User: The target is an AsnC family transcriptional regulator from Paracoccus.

Target sequence: MHDATDRRILRHLLADPDAPNSDLAQRAGVTQASLWRRLDRMRATGIIAAIQGRIDWRALGYEVQVSLRFTLDKTDPRAFDDFIAAAREVPEVLEIQTFLGSVDLRLSVIARDMAHWQQIYRDRILRLPHVSDSDALMLVSTIKDSVELAL

Starting minibinder: GLEELRKKFAEKIERVKEAIEKVPKSDEDSALDALFKAQRDLWKVFLELRREGGELSREDARQLQKAFRGVNKVLFKRDRRQKKRKEKKKR

Modelled complex:
Amino acid sequence: MHDATDRRILRHLLADPDAPNSDLAQRAGVTQASLWRRLDRMRATGIIAAIQGRIDWRALGYEVQVSLRFTLDKTDPRAFDDFIAAAREVPEVLEIQTFLGSVDLRLSVIARDMAHWQQIYRDRILRLPHVSDSDALMLVSTIKDSVELAL
Amino acid sequence: GLEELRKKFAEKIERVKEAIEKVPKSDEDSALDALFKAQRDLWKVFLELRREGGELSREDARQLQKAFRGVNKVLFKRDRRQKKRKEKKKR
């Protein structure tokens, strides 16, 4: 359970994750003792799941992003487990998601360039087991990438 | 300039279409290598266009998408053909 003060703390934390606790407490209008207690509770209850850095992979020279869609042959009951285990071994795969619908799984892949993507495709993606259908979608642009809702 | 890049873009689209047509006719790696080269060349011109003019026109975006969907389709069909051959040899 969380209240308006917790939401205020979260807003300021998201705005400046590197802020010292004294600054965060001041901005949220609480004492440092209250801040510590509330942050500790929010971590323990899972409201604060993690604090992670975001990397602009394009700035580091990764110019290709691919969204891979798969439908599996589910004759073998191990199809999903086998596929996921193999996909986890591909270092360039950043996301693995499962779906209810015509697509069973999605992978997010980054690569330095098209040649590197083609190498990943030949060496790794083609080896993924139980695939009955696949489609590789090259990311052209991201129009909106919001990770926040107003708190 | 931008006019020259648009001419190159149209040319690379046609090279991808030609390479797509050759893949079903051969299981040779040379056909696959040619398809991948055509795809790399098209992608390179796309990136140059973005650098020079920003966004693709709607038509250029459609042509690029169609070419890449064609590549995806022919690669998937080739992979299935090769897997079926391996299954038959085991039987």
């Amino acid at each position: 359970m969380h209240d308006a003060t917790d939401r205020r703390i979260l807003r300021h934390l998201l705005a400046d994750p590197d802020a010292p606790n004294s600054d965060l407490a001041q901005r949220a209008g609480v004492t440092q003792a209250s801040l510590w207690r509330r942050l500790d509770r929010m971590r323990a209850t899972g409201i604060i799941a993690a604090i992670q850095g975001r990397i602009d992979w394009r700035a580091l020279g990764y110019e290709v992003q691919v969204s891979l869609r798969f439908t599996l042959d589910k004759t073998d009951p191990r199809a999903f487990d086998d596929f996921i285990a193999a996909a986890r071994e591909v270092p360039e795969v950043l996301e693995i998601q499962t779906f209810l619908g015509s697509v069973d799984l999605r992978l997010s892949v980054i690569a330095r360039d098209m040649a590197h993507w083609q190498q990943i495709y030949r060496d790794r993606i083609l080896r993924l087991p139980h695939v009955s259908d696949s489609d590789a979608l090259m990311l052209v642009s991201t129009i909106k990438d919001s990770v926040e809702l107003a708190l | 300039g931008l006019e020259e890049l648009r001419k190159k873009f149209a040319e690379k689209i046609e090279r991808v279409k030609e390479a797509i047509e050759k893949v079903p006719k051969s299981d040779e790696d040379s056909a696959l290598d040619a398809l991948f080269k055509a795809q790399r060349d098209l992608w390179k011109v796309f990136l140059e266009l973005r650098r020079e003019g920003g966004e693709l026109s709607r038509e250029d975006a459609r042509q690029l998408q169609k070419a890449f969907r064609g590549v995806n389709k022919v690669l998937f069909k080739r992979d299935r053909r090769q897997k079926k051959r391996k299954e038959k040899k085991k039987r």

Expert: All structures and binding changes here are predictions, not measurements.

User: Binder Phe68 rests against target Met114 and Met138. Any binding penalty from Phe68Leu?

Expert: None predicted, and no bonus either, so the starting design remains the parent. Leucine keeps only Met138, but new contacts elsewhere may compensate.

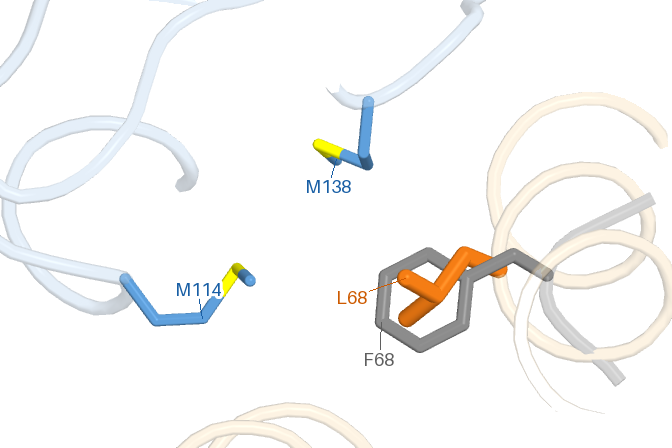
Phe68Leu beside Met114 and Met138, with the old side chain gray, the new one orange and target residues blue. Throughout, dashed lines are the polar contacts of just the one model drawn; some don't hold up in repeat predictions, and the text doesn't count them.

User: Binder Arg50 hydrogen-bonds to the backbone of target Val140, while binder Phe76 lies against target Val131, Ser132 and Asp133. Describe the change in predicted affinity from Arg50Thr+Phe76Arg.

Expert: Predicted affinity falls sharply, and the binder cannot be placed reliably. Losing arginine's reach or the aromatic packing could be responsible; the two aren't separated.

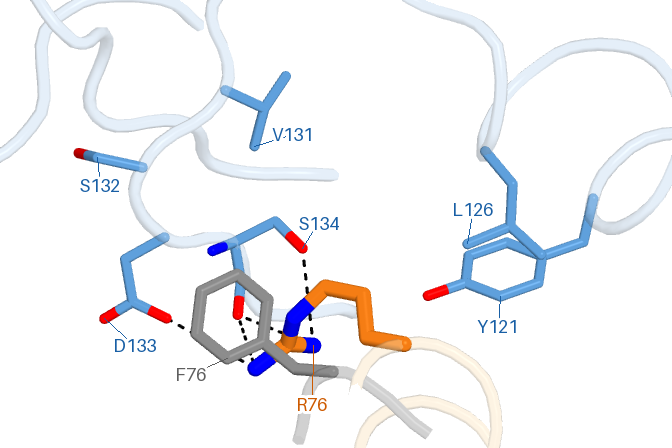
Phe76Arg with target Val131, Ser132 and Asp133.

User: With Phe76Tyr, which adds a hydroxyl to that same ring, is binding tightened or loosened?

Expert: Seemingly neither, as modelled. Tyrosine meets target Tyr121, Leu126, Val131 and Ser134 and hydrogen-bonds to the Ile125 backbone. Binder Asp79 loses its contact with Leu126, perhaps offsetting the gain.

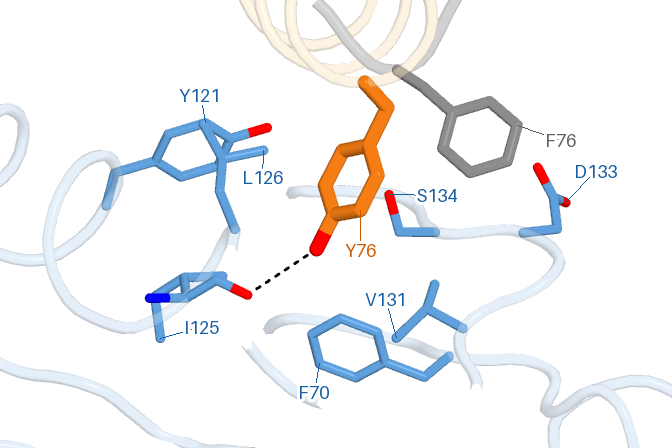
Phe76Tyr among target Tyr121, Ile125, Leu126 and Val131.

User: In the parent, Asp79 touches target Leu126. True or false: Asp79Asn would cost some binding.

Expert: False; predicted binding is retained. The amide keeps that contact and adds a hydrogen bond to Leu126's backbone, which may merely replace one with water.

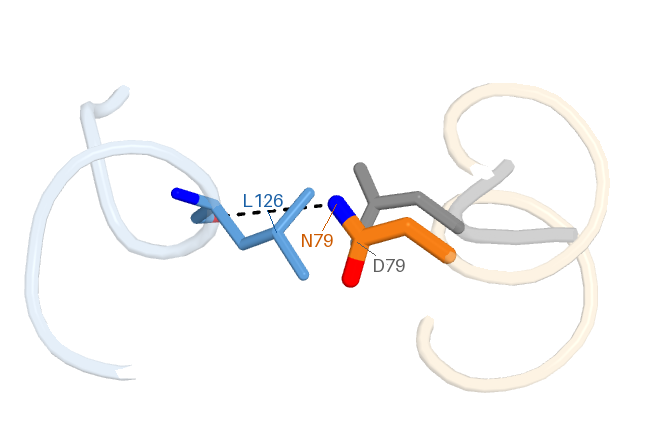
Asp79Asn beside target Leu126.

User: Binder Gln39 touches target Met114 and hydrogen-bonds to Gln118, while binder Leu75 leans on target Tyr121. Does Gln39Arg+Leu75Lys weaken or strengthen the grip?

Expert: It greatly weakens the predicted grip, leaving no dependable bound arrangement. Positive charges may be costly beside these largely nonpolar side chains, but neither mutation can be blamed individually.

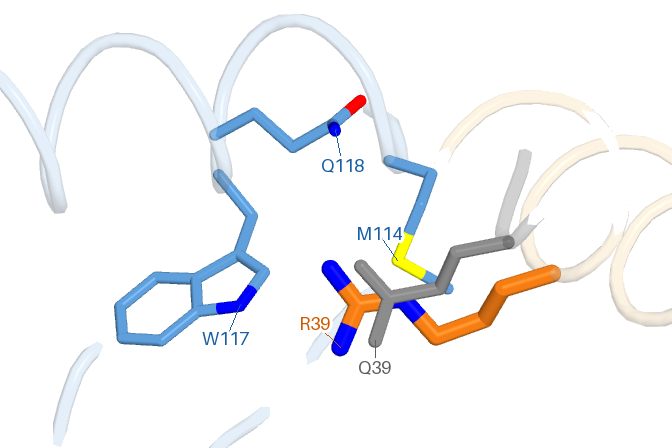
Gln39Arg near target Met114, Trp117 and Gln118.

User: Tell me whether Gln39Tyr, replacing that same glutamine, affects binding.

Expert: It seems to: predicted binding weakens. Tyrosine keeps target Met114 but loses the hydrogen bond to target Gln118, as do binder Phe36 and Arg40. The bulky ring probably disrupts this network, outweighing contacts gained elsewhere.

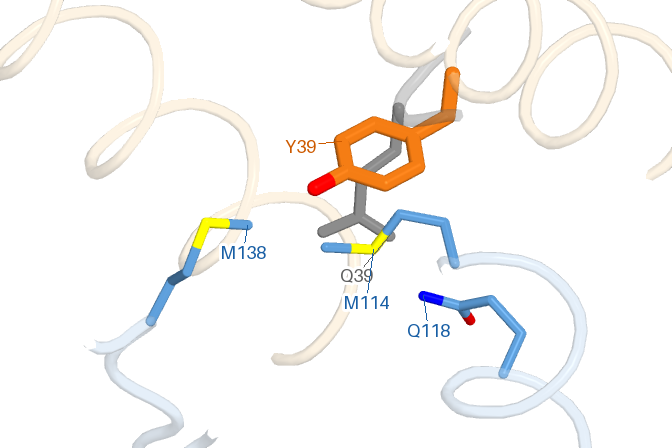
Gln39Tyr with target Met114, Gln118 and Met138.

User: Binder Arg40 lies along target Met114, Ala115 and Gln118, hydrogen-bonding to the last. Any penalty from Arg40Lys?

Expert: Yes, a predicted penalty. Lysine retains only the Met114 contact. Since the charge is unchanged, arginine's broad, hydrogen-bonding guanidinium group is probably what matters.

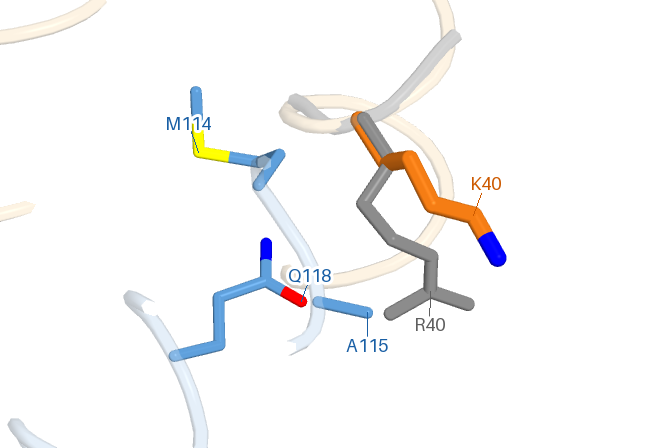
Arg40Lys beside target Met114, Ala115 and Gln118.

User: Binder Arg69 only grazes target Asp135. How does predicted affinity change with Arg69Gln?

Expert: Predicted affinity holds steady. Glutamine's contact is equally faint, suggesting that the positive charge contributes little in this parent.

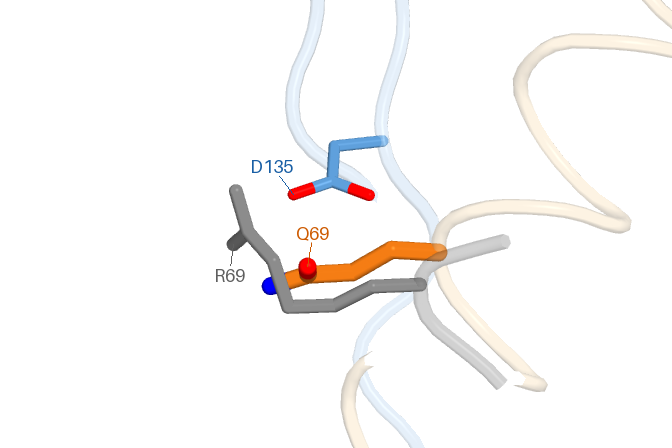
Arg69Gln near target Asp135.

User: Does Arg69His, at that same marginal contact, tighten or loosen binding?

Expert: Neither, by the look of the prediction. Histidine also just brushes target Asp135, probably too lightly for its shape to matter.

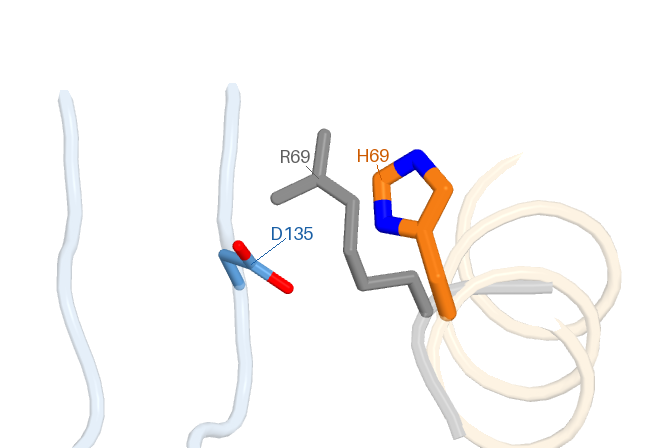
Arg69His near target Asp135.

User: True or false: Arg69Glu, reversing the charge near target Asp135, would cost binding.

Expert: False; binding is expected to hold. Glutamate makes no lasting target contact, so it may stay far enough away to escape repulsion. The parent is still the starting design.

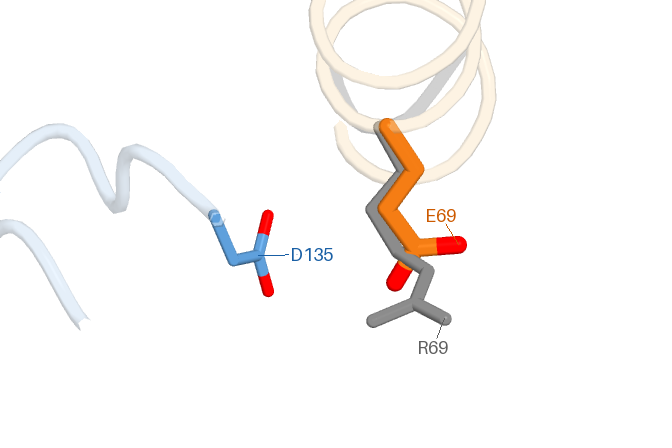
Arg69Glu with target Asp135.

User: Does Leu75Gln, replacing the leucine against target Tyr121, weaken or strengthen the grip?

Expert: It strengthens the predicted grip, and this variant becomes the parent. Glutamine still meets Tyr121. Binder Leu64 now reaches target Met138, and binder Gln65 touches target Leu137 and hydrogen-bonds to the Met138 backbone, while contacts with target Val140 and a bond to Ala136 disappear. The binder may settle differently with a neutral polar residue here, though the local contact doesn't explain the gain.

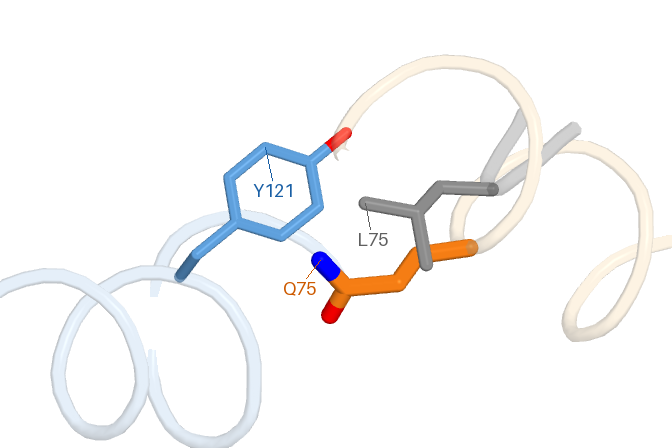
Leu75Gln against target Tyr121.

User: In this parent, Phe36 touches target Gln118 and hydrogen-bonds to it through its own backbone. Binder Lys73 forms a salt bridge with target Asp133 and bonds to the Ser134 backbone. Tell me whether Phe36Glu+Lys73Tyr affects binding.

Expert: It seems to: predicted binding improves, and both mutations join the parent. Glutamate keeps the Gln118 contacts and adds packing and a salt bridge with target Arg122. Tyrosine gives up lysine's bonds and only skims the target, while binder Lys83 gains a hydrogen bond to the backbone of target Leu126. The new charge pair is a plausible cause, but neither mutation is tested alone.

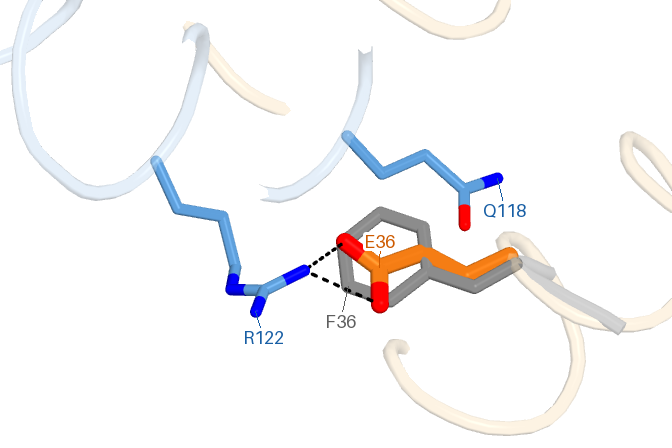
Phe36Glu beside target Gln118 and Arg122.

User: Binder Asn72 now sits among target Trp117, Tyr121 and Ala136, hydrogen-bonding to Trp117 and, through its backbone, to Tyr121. Any penalty from Asn72Met?

Expert: None computed, and no bonus, so the parent stays. Methionine keeps those neighbors and the backbone bond but loses the bond to Trp117. Nonpolar packing may make up the difference.

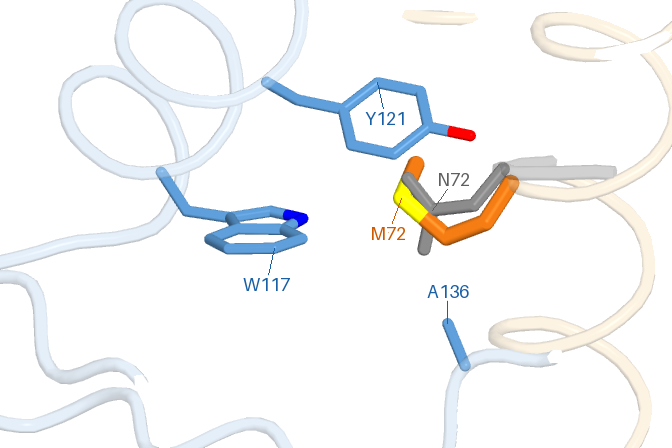
Asn72Met among target Trp117, Tyr121 and Ala136.

User: Binder Arg80 scarcely reaches target Leu126, Leu128 and Val131. Describe the change in affinity when it changes along with that asparagine, in Asn72Met+Arg80Lys.

Expert: Predicted affinity holds steady, and neither mutation is kept. Methionine behaves as before, and lysine hydrogen-bonds to the Val131 backbone, perhaps too peripherally to help.

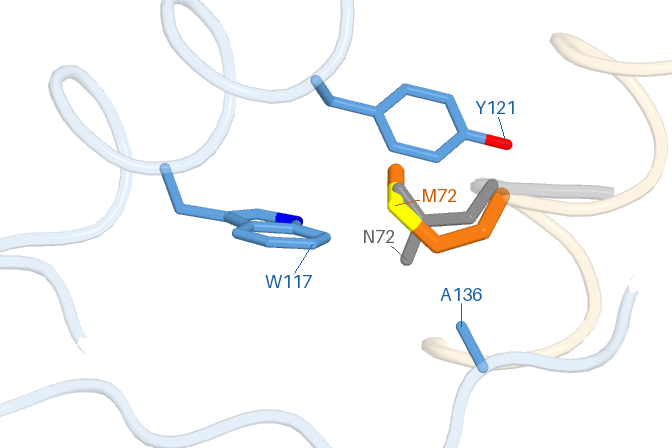
Asn72Met, from the paired variant, with target Trp117, Tyr121 and Ala136.

User: Binder Phe68 now nestles among target Val66, Met114, Trp117, Ala136, Leu137 and Met138, sharing neighbors with binder Asn72. With Phe68Leu+Asn72Met, is binding tightened or loosened?

Expert: Loosened, by the look of the prediction. Leucine reaches only Met138. Methionine gains contact with that residue, but binder Trp43 and Leu64 lose it. Since Asn72Met alone is neutral, suspicion falls on Phe68Leu or the combination. Leucine may be tolerated in the starting design because the ring is less deeply engaged there.

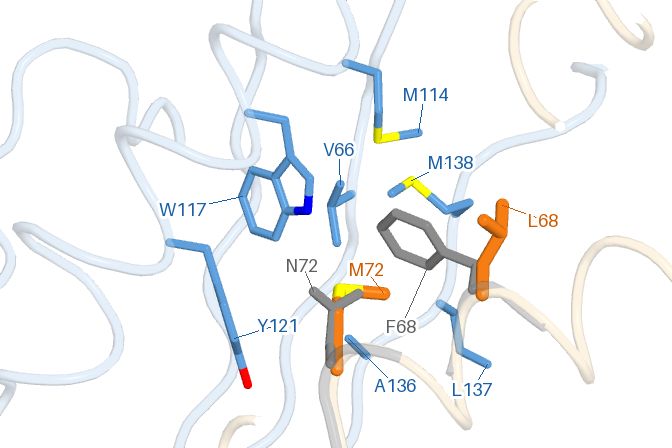
Phe68Leu+Asn72Met among target Val66, Met114, Trp117, Tyr121 and Met138.

User: Binder Gln65 touches target Leu137 and Met138 and bonds to the latter's backbone, while binder Arg80 remains at the fringe. True or false: Gln65Leu+Arg80Val would cost binding.

Expert: True, and the predicted loss is large. Neither replacement stays in contact with the target. Binder Trp43 and Arg50 also lose target Glu63, and binder Leu64 loses Met138. Leucine's side chain cannot hydrogen-bond, which may unfasten this end of the interface, although Arg80Val could contribute.

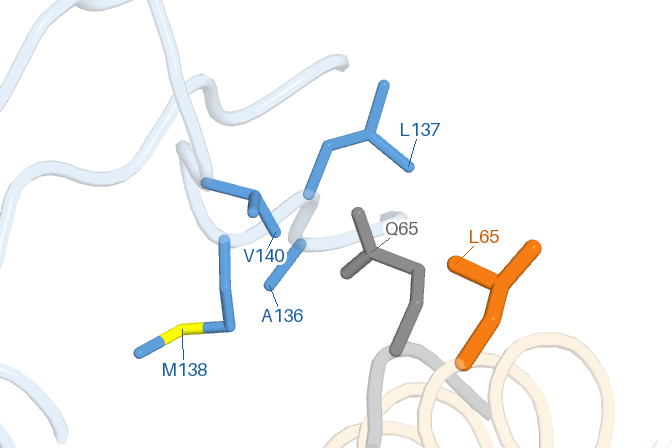
Gln65Leu near target Ala136, Leu137, Met138 and Val140.

User: Which design comes out best overall?

Expert: The one carrying Phe36Glu+Lys73Tyr+Leu75Gln. Its interface is confidently modelled, and it is predicted to bind far better than the start.

Final sequence: GLEELRKKFAEKIERVKEAIEKVPKSDEDSALDALEKAQRDLWKVFLELRREGGELSREDARQLQKAFRGVNYVQFKRDRRQKKRKEKKKR

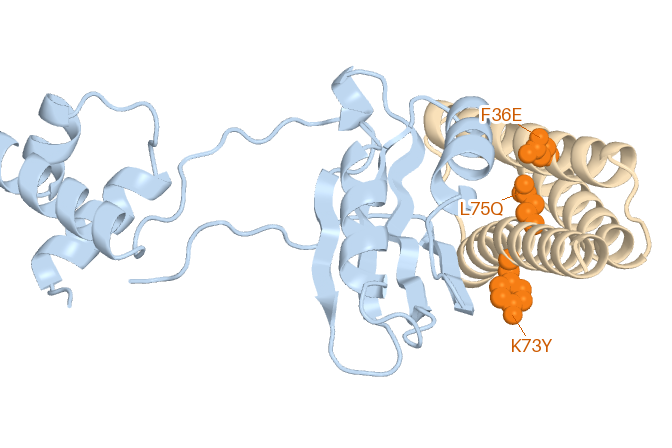
The final complex, with the target pale blue, the binder pale orange and the Phe36Glu+Lys73Tyr+Leu75Gln side chains as orange spheres.

User: What does this target want from a binder?

Expert: The predictions favor an aromatic core bordered by well-placed polar groups. Binder Trp43, on the second helix, and Phe68, on the third, cover the nonpolar patch around target Met114 and Met138. Binder Gln39 and Arg40 supply hydrogen bonds to target Gln118, and binder Gln65 supplies one to the Met138 backbone. Binder Glu36, favored together with Tyr73, pairs with target Arg122, as binder Arg50 does with target Glu63.

Beside target Tyr121, the predictions prefer glutamine to leucine at binder position 75 and accept asparagine or methionine at 72. In the starting design, position 76 takes phenylalanine or tyrosine, and 69 and 79 tolerate the changes tried, though binder Arg69 forms a salt bridge with target Asp135 in the final complex.

They disfavor tyrosine at 39 and lysine at 40, along with Arg50Thr+Phe76Arg, Gln39Arg+Leu75Lys, Phe68Leu+Asn72Met and Gln65Leu+Arg80Val, each judged as a pair. Preserving the central packing and hydrogen bonds appears to matter more for predicted binding than adding a bond at the edge.